# Side-chain swaps in a minibinder against cytochrome c oxidase assembly factor 8-like

A helical surface that mixes aromatic and aliphatic side chains with amides and charges poses a chemical problem: a binder must cover the nonpolar patches without stranding polar groups away from water. Cytochrome c oxidase assembly factor 8-like, from Myxine glutinosa, presented such a site to a 78-residue minibinder. All structures and outcomes here were computed, and none was measured in an experiment.

Target sequence (possibly one domain of the protein): MHTLIRAFCGSRTPIRLGNTLSCRFSAKIEHQFSPPSGSVRDWVGPPDCKSNLRPVIPYISPKESDLERSLRHLRMDTQDWNQRFWSTNNKSYVRAKQDFELKRLEEKGLRRWNVDGTRNRLSADEMGEFFELFLDANYMKHLEYNKEWYRRNFLITWLMFRVVLTKLMRLGA

Starting binder: DDLKRLLRRIKRIVLHYLVEKALYGPNRRPFLKKIAKYAKEKEDDDDDPPLFTAIMKFIRKLFSSFFGDDDDDDDDDQ

Each design was made from, and compared with, the best so far, called the baseline. All swaps were in the binder.

## Design 1: R9Q and P49I

R9, in helix 1, hydrogen-bonded to target N153 and lay against I156 and M160, near the like-charged R75. Loop residue P49 grazed target Y93. The pair was predicted to be tolerated, leaving the baseline unchanged. In a shifted pose, Q9 kept the nonpolar contacts and hydrogen-bonded to target N153 and T157, while I49 stayed peripheral. An amide apparently could stand in for arginine.

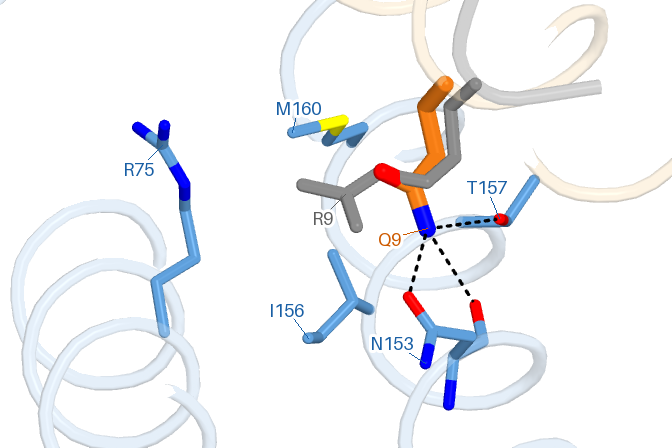
R9Q with target R75, N153, I156, T157 and M160; in close-ups the old side chain is gray, the new one orange and target residues blue. In every panel, a dashed line is a polar contact in that particular model; the discussion ignores those that don't recur across predictions.

## Design 2: Y17N and K33S

Y17, in helix 1, brushed target Y150, and K33, in helix 2, rested on target D125. These swaps were predicted to be tolerated but were not retained. N17 gained a hydrogen bond to target Y150, whereas the short S33 hardly reached the surface. Gain and loss may have cancelled, or both may have been minor.

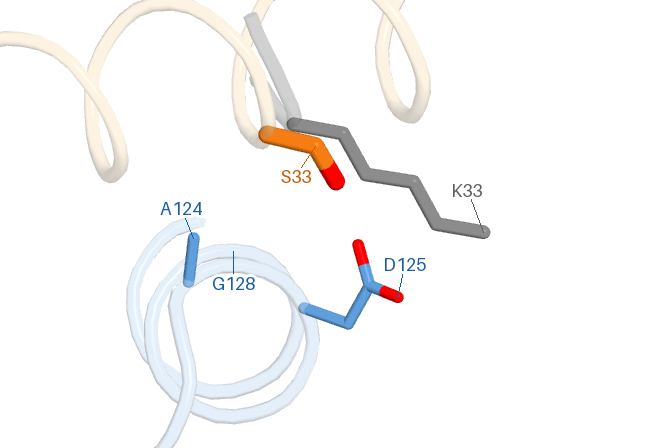
K33S with target A124, D125 and G128.

## Design 3: Q78Y

The terminal Q78 made only glancing contact with target N82. Tyrosine was predicted to be tolerated, and the baseline stood. Its ring skimmed target V56, R75, T78, N82 and W149 without settling, probably burying too little surface to matter.

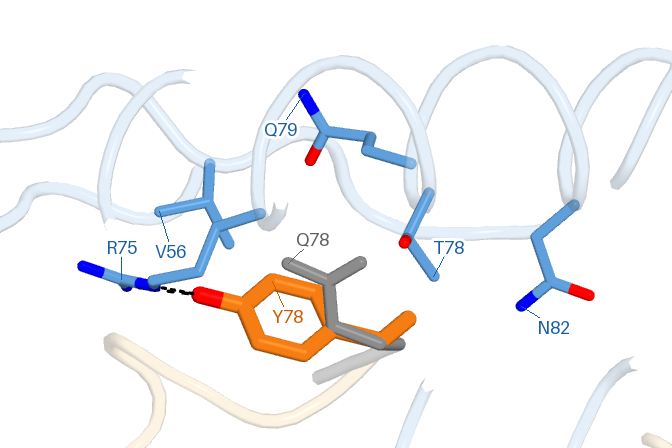
Q78Y with target V56, R75, T78, Q79 and N82.

## Design 4: R9Q

Here only R9 was replaced, at its position beside target R75, N153, I156 and M160. The swap was predicted to be tolerated and was not adopted. Q9 again hydrogen-bonded to target N153 and T157, but binder L6 lost its contact with T157. Removing the charge near target R75 brought no net benefit, suggesting that the repulsion was mild or its relief offset.

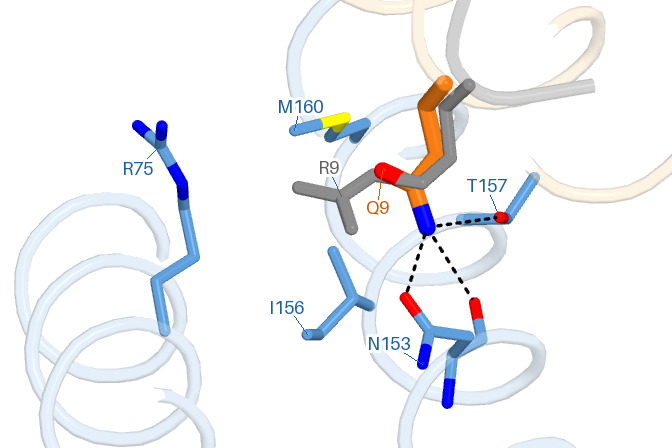
R9Q with target R75, N153, I156, T157 and M160.

## Design 5: F52H and D75P

F52, in helix 3, lay against target W86, and loop residue D75 grazed target V44 and V56. The prediction was that both together were tolerated, with no new baseline. The pose moved, H52 kept target W86 and hydrogen-bonded to the S51 backbone, and P75 settled against target V56. A more polar ring evidently could still cover the tryptophan.

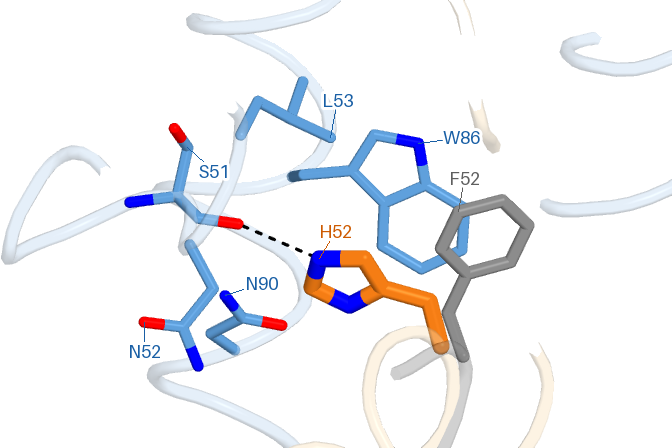
F52H with target S51, N52, L53, W86 and N90.

## Design 6: D44Y and F52L

D44, in helix 2, touched target M1 and made a backbone hydrogen bond to R121, while F52 covered target W86. This combination, too, was predicted to be tolerated and was set aside. In the altered pose, Y44 only brushed target R121, but L52 maintained the W86 contact. Position 52 therefore seemed not to require an aromatic ring.

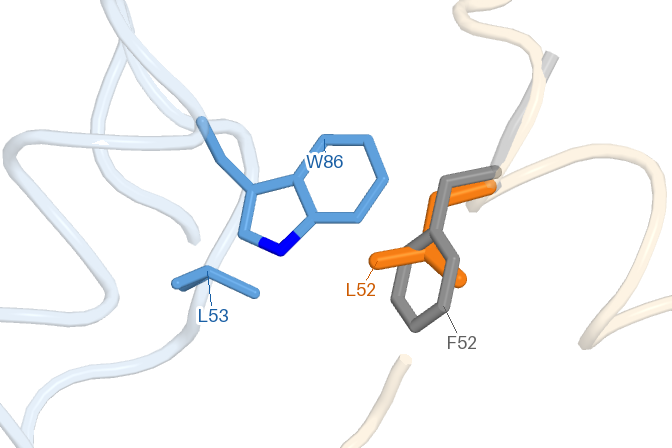
F52L with target L53 and W86.

## Design 7: E20M and D45P

E20, in helix 1, contacted target N146 and Y150, hydrogen-bonding to the latter. D45, in helix 2, lightly touched target R121. The swaps were predicted to be tolerated, without displacing the baseline. M20 held only target N146, while P45 met target R121 and formed a backbone hydrogen bond to R119. The Y150 bond was thus either dispensable or compensated.

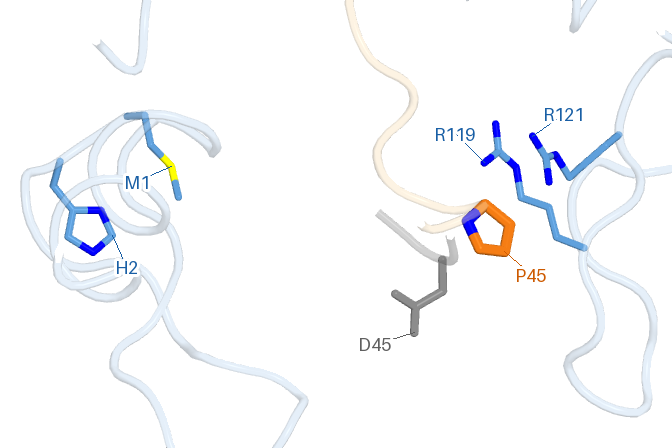
D45P with target M1, H2, R119 and R121.

## Design 8: L32D

L32, in helix 2, nestled against target F131, E132 and L135. Aspartate was predicted to be severely damaging and was rejected. The packing disappeared, D32 sat near the like-charged target E132, and the pose shifted. A short carboxylate probably failed both by uncovering a hydrophobic patch and by repelling the adjacent acid.

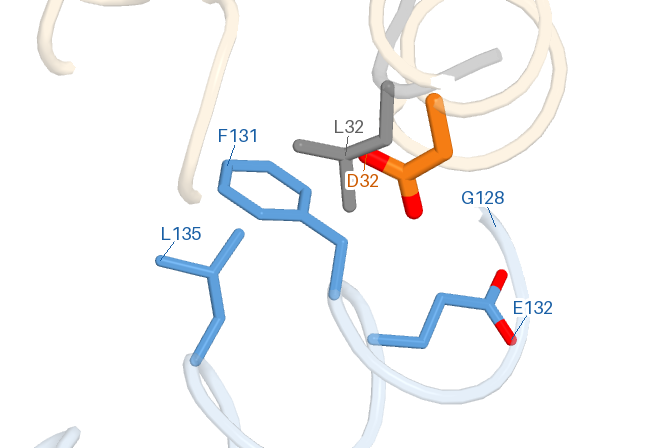
L32D with target G128, F131, E132 and L135.

## Design 9: P49I

Loop residue P49, which just reached target Y93, was replaced alone. Isoleucine was predicted to be tolerated, and the baseline remained. Although the pose shifted, I49 made the same marginal contact, so its nonpolar side chain presumably found little to bury.

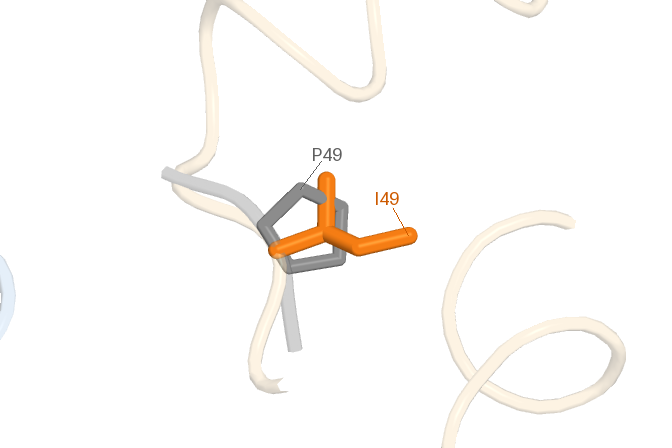
P49I, with no target residue close enough to be drawn.

## Design 10: I13Q and P49E

I13, in helix 1, sat against target W149, N153 and F154, and P49 lay at the edge of target Y93. Together the swaps were predicted to be damaging and were discarded. In a shifted pose, Q13 kept those neighbours and hydrogen-bonded to target T157 and the N153 backbone, while E49 remained peripheral. Placing an amide among aromatic rings may have cost more than those bonds returned, although the new loop charge could also have contributed.

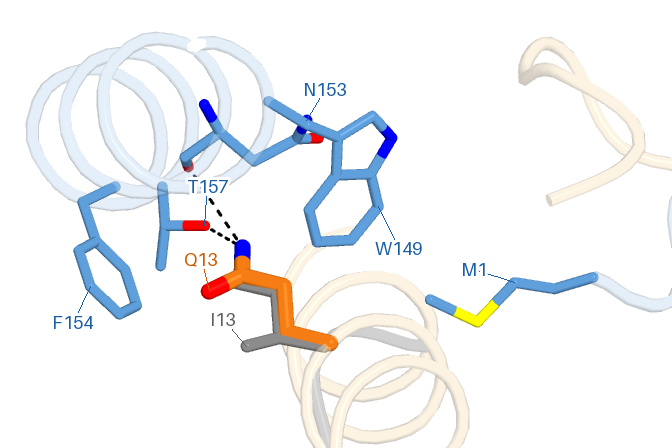
I13Q with target M1, W149, N153, F154 and T157.

## Design 11: D2N and D77Q

D2, in helix 1, formed a salt bridge with target K167, and D77, in the tail, brushed target R54. Neutralizing both was predicted to be tolerated, though neither swap was kept. The pose changed, N2 lost the bridge, and Q77 came to rest on target L53. The bridge, probably exposed to water, appeared inessential in this pairing.

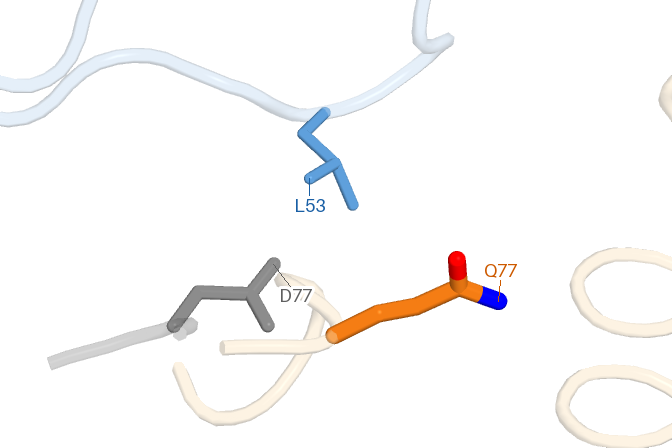
D77Q with target L53, the old binder laid onto the new pose.

## Design 12: H16L and D75G

H16, in helix 1, hydrogen-bonded to target N146 and lay against W149 and Y150, while D75 skimmed target V44 and V56. The pair was predicted to be damaging and was dropped. L16 retained only target W149, G75 made faint contacts, and the pose shifted, with binder I13 losing target F154. Leucine could not supply histidine's hydrogen bond or ring, a plausible cause, but the effect of the glycine was not separated.

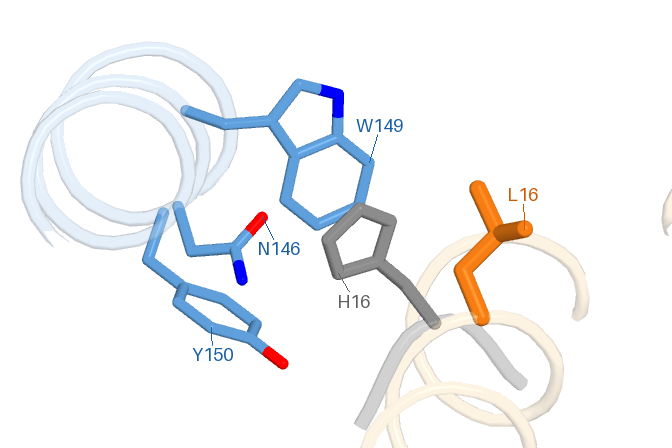
H16L with target N146, W149 and Y150.

## Design 13: R9K and Y17L

R9 engaged target N153, I156 and M160, whereas Y17 scarcely met target Y150. These helix 1 swaps were predicted to be tolerated, so the baseline persisted. With the pose shifted, K9 preserved the hydrogen bond to target N153 and contact with M160, and L17 leaned on target Y150. Arginine, glutamine and lysine all offered a flexible chain with a hydrogen-bonding tip, which may have sufficed at position 9.

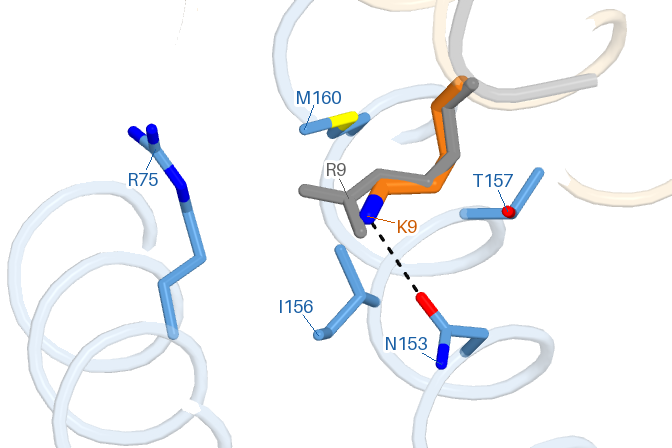
R9K with target R75, N153, I156, T157 and M160.

## Design 14: I35V

I35, in helix 2, bordered target F131. Shortening it was predicted to be tolerated but was not carried forward. V35 touched the ring just as lightly, suggesting that the missing carbon had contributed little.

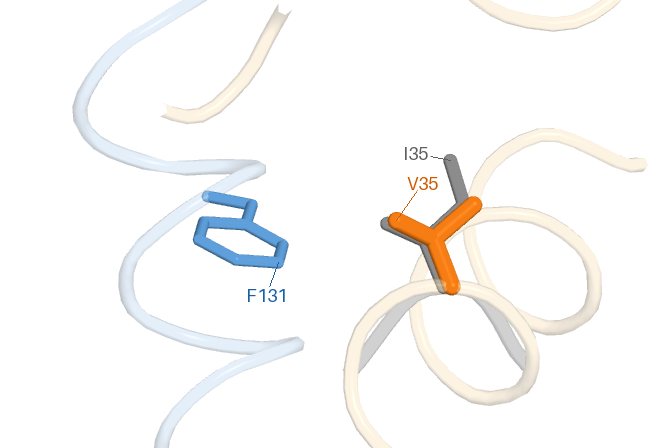
I35V with target F131.

## Design 15: E20Q and D46G

E20 lay against target N146 and hydrogen-bonded to Y150, while loop residue D46 had no persistent target contact. This pair was predicted to be advantageous and became the baseline. Q20 hydrogen-bonded to target N146 instead, G46 remained out of contact, and binder D44 gained a salt bridge with target R121. A neutral amide may have suited the uncharged patch, or glycine may have relaxed the acidic loop; neither swap was tested alone.

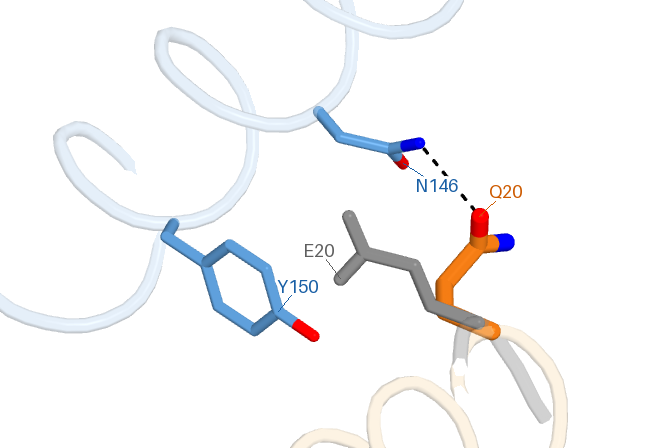
E20Q with target N146 and Y150.

## Design 16: R29F and I35V

In helix 2 of the new baseline, R29 formed a salt bridge with target E132, and I35 rested against target F131. The swaps were predicted to be tolerated and were not retained. F29 lay over target D125 and G128, while V35 loosened the F131 contact. The ring's packing may have offset the lost bridge.

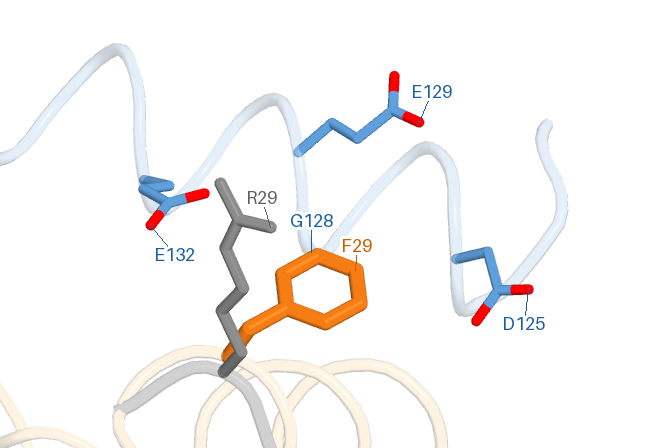
R29F with target D125, G128, E129 and E132.

## Design 17: L23S

L23, in helix 1, pressed against target L135. Serine was predicted to be advantageous, and this design became the baseline. S23 hardly reached target L135, but binder Y24 gained a hydrogen bond to target H142, and binder D2 met target V163. The smaller side chain may have let the helix settle, although the contacts did not clearly explain the gain.

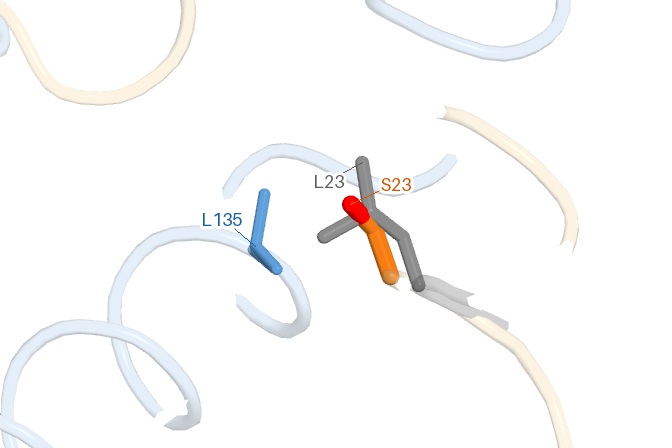
L23S with target L135.

## Design 18: R5Q and K40A

R5, in helix 1, formed a salt bridge with target D42 near the like-charged R75. K40, in helix 2, hydrogen-bonded to the target L122 backbone near R121. Removing both charges was predicted to be tolerated, leaving the baseline in place. Q5 hydrogen-bonded to target D42, and A40 only grazed target R121. Lost attractions and relieved repulsions may have balanced.

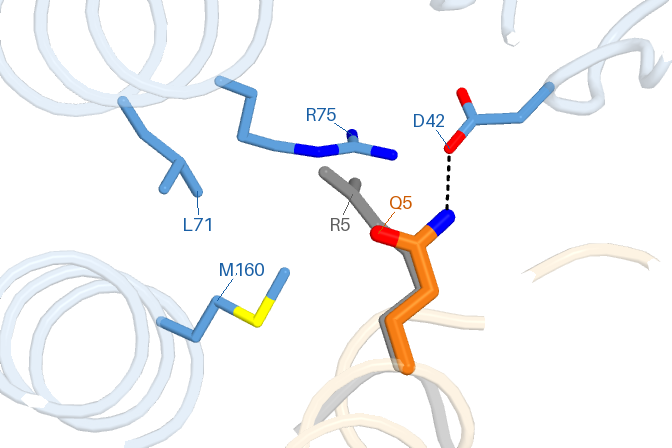
R5Q with target D42, L71, R75 and M160.

## The resulting binder

Design 17 was the best overall, carrying E20Q, L23S and D46G. It was predicted to improve on the start, and its interface was modelled with confidence.

Final binder: DDLKRLLRRIKRIVLHYLVQKASYGPNRRPFLKKIAKYAKEKEDDGDDPPLFTAIMKFIRKLFSSFFGDDDDDDDDDQ

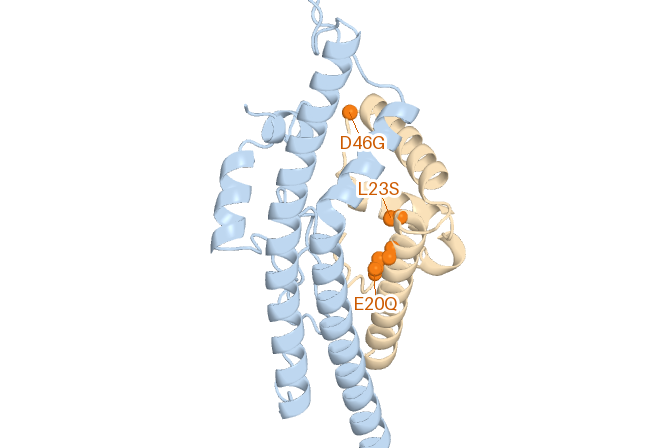
The whole final complex, with the target pale blue, the binder pale orange and the side chains that differ from the start as orange spheres.

## What the target wants from a binder

The predictions most clearly favored a hydrophobic side chain at binder position 32, covering target F131 and L135, and disfavored an acid there beside target E132. On paired swaps only, they also favored nonpolar I13 against target W149 and F154, and the hydrogen-bonding ring of H16 by target N146 and Y150. Binder L6, A36 and L51 supplied further nonpolar contacts but were never varied.

The modelled interface preferred small serine to leucine at binder position 23, and glutamine at 20 together with glycine at 46. Position 9 accepted long hydrogen-bonding side chains, and position 52 accepted phenylalanine, histidine or leucine against target W86. Salt bridges from binder positions 2, 5 and 29 appeared replaceable, and added bulk at 49 or 78 brought no predicted gain. Overall, the predictions favored preserving the packing at positions 13, 16 and 32, and avoiding swaps that traded hydrophobic contact at 13 or 32 for polarity.